Student: The target is a DRBM domain-containing protein from Agaricomycetes: MSSHYRMQLNNIVAQQRRALTYREVATGPKHDPLWTVAVYVNMVEFGRAVGKNLNATKEEAARQALALISQGY

The starting antibody Fv, numbered sequentially along each chain, is: VH: EVQLVQSGAEVKEPGSSVKVSCKASGGTFRRYDISWVRQAPGQGLEWMGVIFPFYGGANYAQKFQGRVTITADESTTTVYMELSSLRSDDTALYYCARDPGITVVGGRLIRLDSPWGQGTLVTVSS VL: AIRMTQSPSSLSASVGDRVTITCRASQSVGFFLNWYQQKPGKAPKVLIYGASILYSGVPSRFSGSGSGTDFTLTISRLQPEDFATYYCQQSFGDVYSFGGGTKVEIK

Predicted complex (target, then binder):
């Protein structure tokens, strides 16, 4: 359930007719990158996370965005 | 409003290093990306690198990889750029700048101010 | 790195003219495209971010359009204070880059 925040976010943003964009940035050594993922809803940053696992970092950023949407954003 | 205030001009010898500071003031030092950009006399803007706050690391343009280091001190809200092995074509005006954007902080939409520092002239003498 | 090709490199225009400046990315940058204005002896300032969003305090005669690889800055009615150099910048990749600049001069 909780590991599907990206799917949930995609569904609700599409239902709202808003654009969803992820920006993924790697820093540090190429063999062991640190990821920063930012999630944008209509060009507004709704979530941002940092982590060693890209997919988990994307899920955390999506979770933050869903939390904002549930608060009326 | 956030202001970025940079350290003063420097004259350096070839082969040495320079460390320029960029202090954020007048607001909260938050999860904002800070870029360093230089401009040689009569030239365009040249992006050098970015630091991502909250331990997100830094990335550098390939031209400067191995010579530039960008760091931050969260306690003093200061970002530093250190350029080593200086040569005459490193003579330029060096800027720090915060990336623009809109985000949510504390449950409110915040337009990120995108201030540029005043610039720090670094002259590398022969 | 993503190369930004900006054109023209310079142009001459009169007050009241409509001015169009273009910027092309070597690969898609989505909407992560900023426009900056720089006057001699001054730091650049942001005009537009997110390809099309005017920054606070920027006059509405400035507009931005495009996404992906092709972007345009338009000044609908050039004013005396608009004579400056304009730069595009992508902020999508791991590293950023500026276009070469467009100097807008009085005719």
């Amino acid at each position: 359930m909780s590991s599907h925040y990206r799917m949930q976010l995609n569904n609700i943003v599409a239902q709202q007719r808003r654009a969803l964009t992820y920006r993924e940035v790697a820093t540090g050594p190429k063999h062991d990158p640190l990821w920063t993922v930012a999630v944008y809803v209509n060009m507004v940053e709704f979530g941002r996370a940092v982590g060693k696992n890209l997919n988990a970092t994307k899920e955390e950023a999506a979770r933050q965005a869903l939390a904002l949407i549930s608060q009326g954003y | 409003e956030v202001q970025l205030v940079q350290s003063g001009a420097e004259v350096k010898e070839p082969g040495s290093s320079v460390k320029v500071s960029c202090k954020a003031s007048g607001g909260t030092f938050r999860r904002y990306d800070i870029s360093w950009v230089r401009q040689a006399p009569g030239q365009g803007l040249e992006w050098m690198g970015v630091i991502f706050p909250f331990y997100g690391g830094a990335n550098y343009a390939q031209k400067f990889q191995g010579r530039v280091t960008i760091t931050a001190d969260e306690s003093t809200t200061t970002v530093y750029m250190e350029l080593s092995s200086l040569r005459s074509d490193d003579t330029a005006l060096y800027y720090c700048a915060r990336d623009p954007g809109i985000t949510v902080v504390g449950g409110r939409l915040i337009r990120l101010d995108s201030p540029w520092g005043q610039g720090t002239l670094v002259t590398v003498s022969s | 790195a993503i190369r930004m090709t900006q054109s023209p490199s310079s142009l001459s225009a009169s007050v009241g003219d409509r001015v169009t400046i273009t910027c092309r990315a070597s690969q898609s940058v989505g909407f992560f495209l900023n426009w900056y204005q720089q006057k001699p002896g001054k730091a650049p300032k942001v005009l537009i971010y997110g390809a099309s969003i005017l920054y606070s305090g920027v006059p509405s005669r400035f507009s931005g359009s495009g996404s992906g690889t092709d972007f345009t800055l338009t000044i609908s009615r050039l004013q005396p204070e608009d004579f400056a150099t304009y730069y595009c910048q992508q902020s999508f990749g791991d590293v950023y880059s500026f276009g070469g600049g467009t100097k807008v001069e009085i005719k």

All structures and binding effects here are computed predictions rather than measurements.

What does heavy L112E + light G30E do?

Tutor: Predicted binding is essentially unchanged, so the starting design remains the incumbent. Heavy position 112 makes no lasting target contact with either side chain, and light Glu30 only grazes target Thr21.

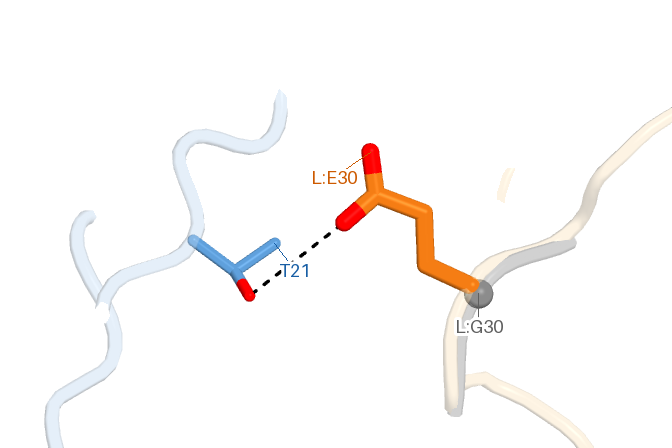
Light G30E beside target Thr21, with the old residue gray, the new orange and the target blue. The close-ups each come from a single predicted structure, whose polar contacts are dashed; only those that persist from model to model count as bonds in the text.

Student: What about heavy T103P?

Tutor: Predicted binding is stronger, and this variant becomes the incumbent. Heavy Thr103 hydrogen-bonds to the backbone of target Glu45; proline makes a backbone-to-backbone bond there. Heavy Ile102 shifts from target Val44 and Glu45 to Tyr40, while heavy Val104 and Val105 gain packing against target Glu45 and Val44, respectively. Proline's rigidity may favor this loop arrangement, outweighing a lost salt bridge between heavy Asp33 and target Arg48.

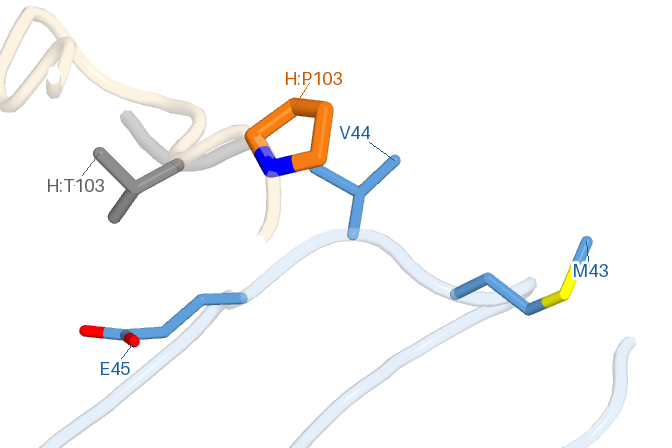
Heavy T103P with target Met43, Val44 and Glu45.

Student: And heavy F52D + Y55W?

Tutor: Predicted affinity is far lower. In the incumbent, heavy Phe52 rests against target Val25 and Thr27, and heavy Tyr55 against target Arg48 and Val50. The variant cannot be placed reliably, so its contacts are unknown. Aspartate may suit the partly nonpolar patch poorly, or tryptophan may be too bulky.

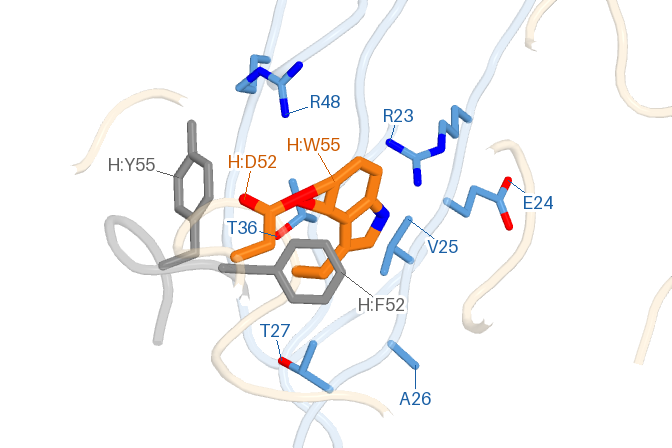
Heavy F52D + Y55W overlaid on the incumbent's pose, near target Val25, Thr27 and Arg48.

Student: How does light F32Y fare?

Tutor: It is predicted to bind much more weakly. Light Phe32 lies against target Arg23 and Tyr40, and adding just a hydroxyl leaves no dependable docking arrangement. Perhaps that spot lacks room or a hydrogen-bond partner for it.

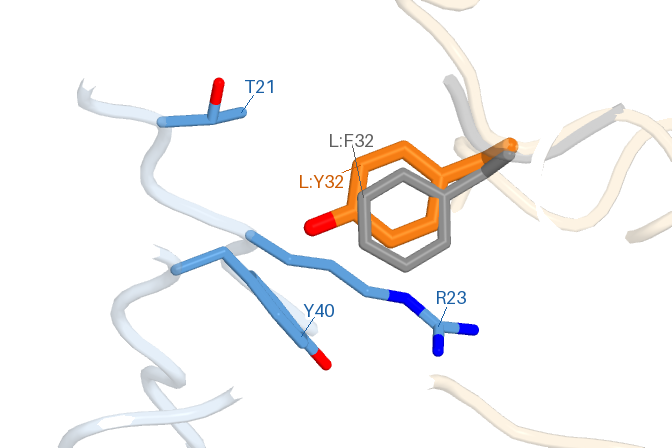
Light F32Y with target Thr21, Arg23 and Tyr40.

Student: What happens with heavy I102D + G106S?

Tutor: Predicted binding is sharply reduced. Heavy Ile102 packs against target Tyr40, while heavy Gly106 brushes target Leu68 and Tyr73. The new contacts are uncertain, but a charge may spoil the nonpolar packing, or serine may restrict the loop.

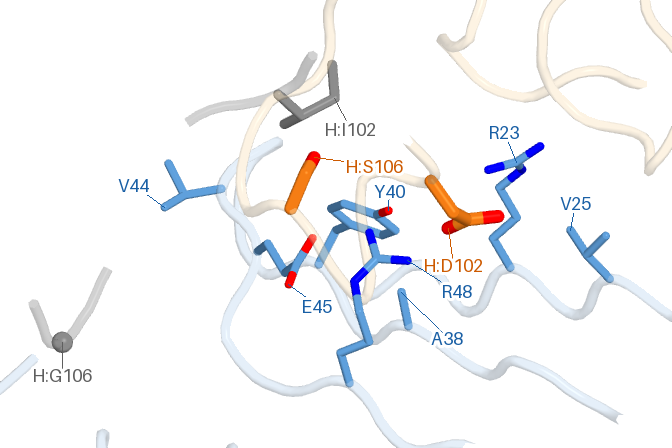
Heavy I102D + G106S overlaid on the incumbent's pose, near target Tyr40, Val44 and Glu45.

Student: And heavy R108I + light Y96L?

Tutor: The predicted effect is strongly negative. Heavy Arg108 has no stable target partner, whereas light Tyr96 hydrogen-bonds to target Arg23. Leucine's side chain cannot make that bond, a plausible cause, though the edits are not separated and the variant's placement is unclear.

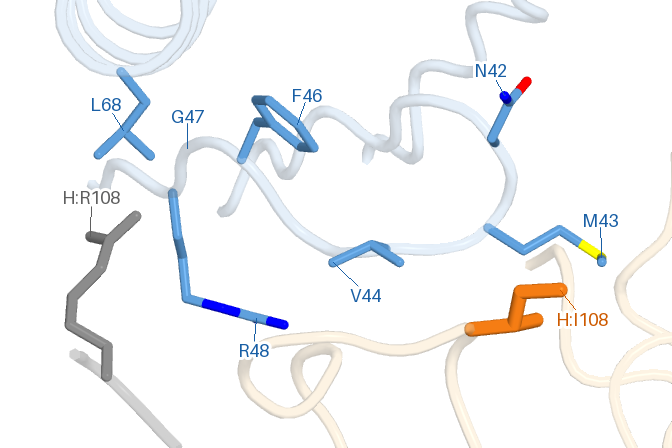
Heavy R108I overlaid on the incumbent's pose, near target Val44, Phe46 and Leu68.

Student: What about light S91A + G93I + Y96V?

Tutor: Predicted binding is much weaker. All three original residues meet target Arg23: light Ser91 through its backbone, Gly93 glancingly and Tyr96 by a hydrogen bond. No trustworthy complex emerges; removing the tyrosine or crowding the loop with isoleucine could disrupt this arginine site.

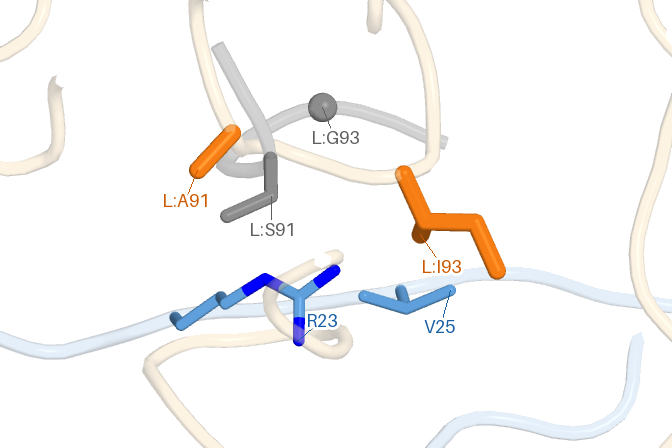
Light S91A + G93I overlaid on the incumbent's pose, near target Arg23 and Val25.

Student: What does light S91T do?

Tutor: Predicted affinity is about the same, and the incumbent stays. Threonine keeps the hydrogen bond to target Arg23, probably because it comes from the binder's backbone.

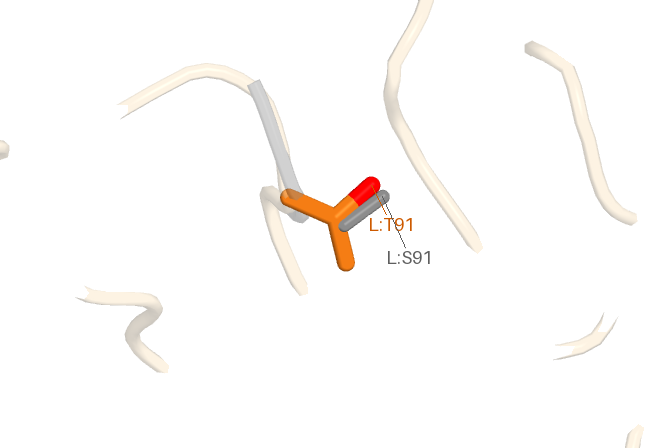
Light S91T, with no target residue near enough to draw.

Student: How about heavy I102R + light D94T?

Tutor: This variant is predicted to bind far more weakly. The edits replace heavy Ile102, which meets target Tyr40, and light Asp94, which bonds to the backbone of target Ala26. The new contacts are unresolved. Both charges tried at heavy 102 accompany large losses, suggesting a nonpolar preference, but neither appears alone.

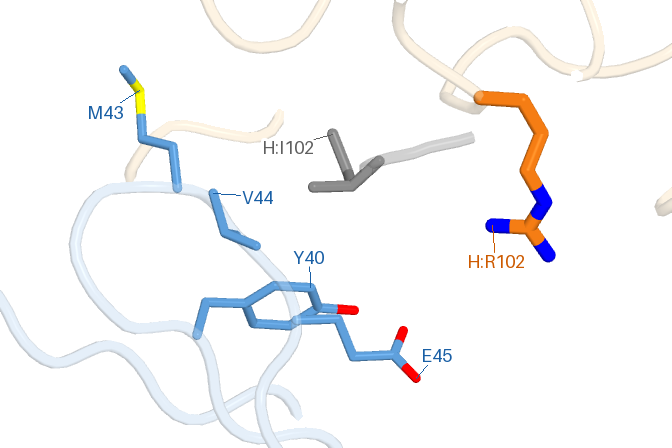
Heavy I102R overlaid on the incumbent's pose, near target Tyr40, Val44 and Glu45.

Student: And heavy Y55I + heavy V105A + light S91T?

Tutor: Predicted binding is improved, and all three edits join the incumbent. Heavy Ile55 keeps tyrosine's contact with target Val50 but not Arg48. Heavy Ala105 retains the backbone bond to target Glu45 and packing against Phe46, giving up target Val44 and Tyr73. Light Thr91 still bonds to target Arg23. Its earlier neutrality points toward the heavy edits, but the contacts do not explain the gain.

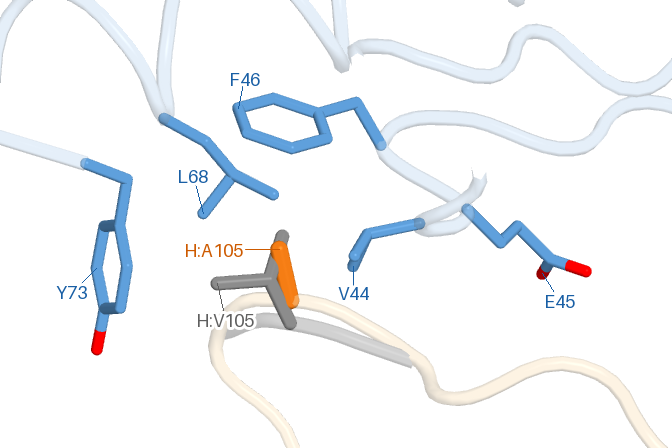
Heavy V105A with target Val44, Glu45, Phe46 and Tyr73.

Student: What comes of heavy A58L?

Tutor: Predicted affinity is lower. Heavy Ala58 skims target Thr27, and leucine merely adds a faint touch on target Gly28. Meanwhile, heavy Phe52 loses its packing against target Val25, so the added bulk may disturb that neighboring contact.

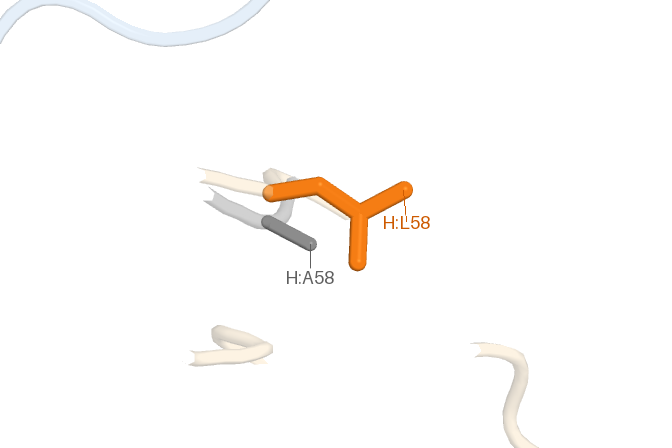
Heavy A58L, with no target residue near enough to draw.

Student: And heavy V104L + light F31S + light D94K?

Tutor: Predicted binding is greatly reduced. In the incumbent, heavy Val104 packs against target Glu45, light Phe31 covers target Thr21, Tyr40 and Met43, and light Asp94 bonds to target Ala26. Without a reliable bound structure, the larger leucine, missing ring and reversed charge all remain possible causes.

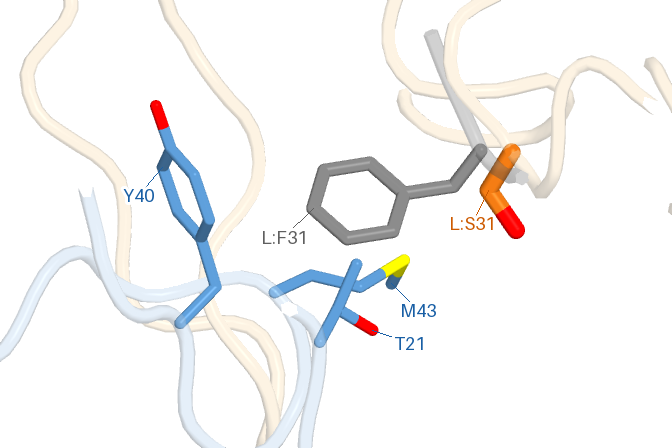
Light F31S overlaid on the incumbent's pose, near target Thr21, Tyr40 and Met43.

Student: How does heavy F52G + light F31Y compare?

Tutor: Its predicted affinity is much lower. Glycine removes the ring covering target Val25 and Thr27, while tyrosine adds a hydroxyl to the ring facing target Thr21, Tyr40 and Met43. Either could hurt, and the resulting geometry is uncertain.

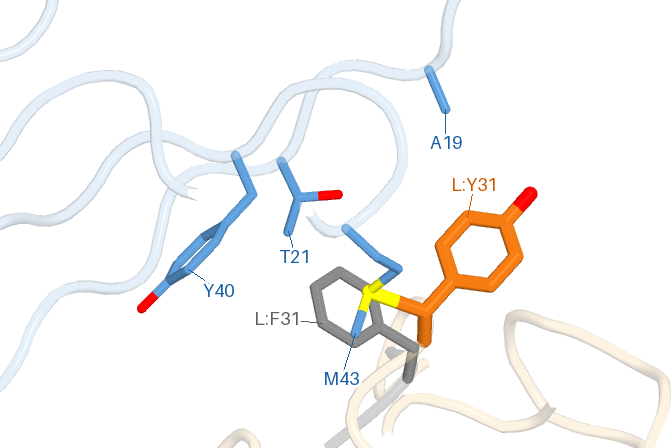
Light F31Y with target Thr21, Tyr40 and Met43.

Student: What about heavy D33Y + A105E?

Tutor: The predicted effect is negative, and large. Heavy Asp33 has no persistent target contact in the incumbent, while heavy Ala105 sits against target Glu45 and Phe46. No convincing fit is found. The new glutamate might repel target Glu45, or tyrosine might crowd the binder's loops.

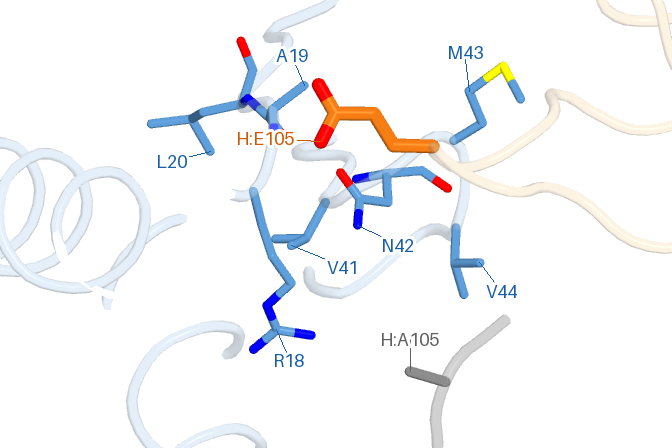
Heavy A105E overlaid on the incumbent's pose, near target Asn42, Met43 and Val44.

Student: And heavy Y32A + light I53R?

Tutor: This pair is predicted to bind more tightly and becomes the incumbent. Light Ile53 makes no lasting contact in the previous incumbent, but arginine packs against target Met43 and hydrogen-bonds to its backbone. That long, hydrogen-donating side chain plausibly explains the gain, though heavy position 32, unengaged before and after, could contribute indirectly.

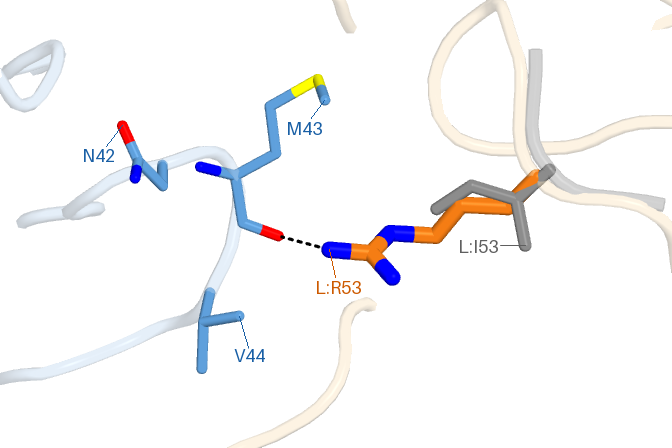
Light I53R with target Asn42, Met43 and Val44.

Student: What does heavy I55N + heavy R111Q + light G93S do?

Tutor: Predicted binding is roughly unchanged, so the incumbent stands. Heavy Asn55 keeps target Val50, adds packing against Leu34 and hydrogen-bonds to Thr36, while heavy Phe54 gains target Arg48 and Val50. However, light Ser93 loses the backbone bond that glycine now makes to target Arg23. Heavy position 111 stays unengaged. The gains and loss may cancel.

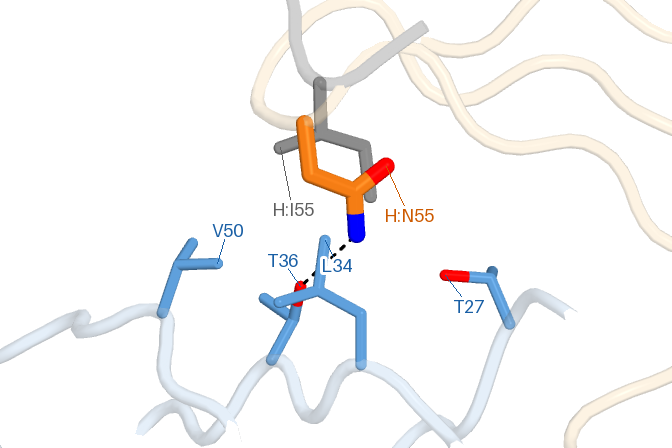
Heavy I55N with target Leu34, Thr36 and Val50.

Student: Which design is best overall?

Tutor: Heavy Y32A + Y55I + T103P + V105A with light I53R + S91T, which is predicted to bind far more tightly than the start: VH: EVQLVQSGAEVKEPGSSVKVSCKASGGTFRRADISWVRQAPGQGLEWMGVIFPFIGGANYAQKFQGRVTITADESTTTVYMELSSLRSDDTALYYCARDPGIPVAGGRLIRLDSPWGQGTLVTVSS VL: AIRMTQSPSSLSASVGDRVTITCRASQSVGFFLNWYQQKPGKAPKVLIYGASRLYSGVPSRFSGSGSGTDFTLTISRLQPEDFATYYCQQTFGDVYSFGGGTKVEIK

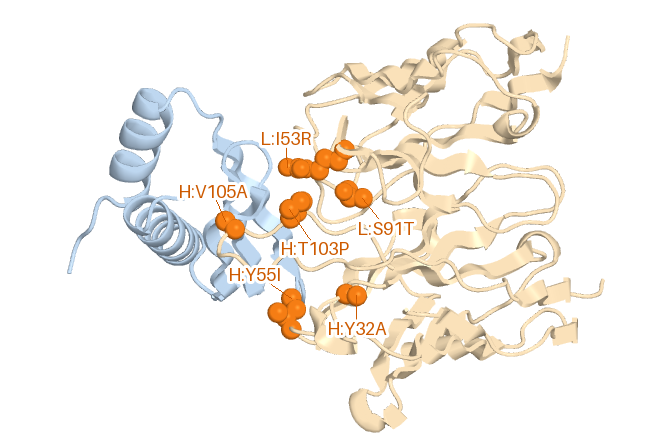
The final complex, with the target pale blue, the binder pale orange and changed side chains as orange spheres.

Student: What does this target want from a binder?

Tutor: The predictions favor backbone pairing with the target strand at Glu45, through heavy Pro103 and a small residue at heavy 105. They favor nonpolar packing around it: heavy Ile102 and light Phe31 and Phe32 on target Tyr40, and heavy Phe52 on target Val25 and Thr27.

Hydrogen bonds complete the modelled interface. Light Tyr96 and the backbone of light 91 to 93 hold target Arg23, while light Asp94 and Arg53 reach the target backbone at Ala26 and Met43. Heavy 55, beside target Val50, appears to accept isoleucine or asparagine.

The predictions argue against tyrosine at light 32 and leucine at heavy 58. More tentatively, since those edits come in combinations, they disfavor charges at heavy 102 or 105, replacing light Asp94, and removing the rings at heavy 52, light 31 or light 96.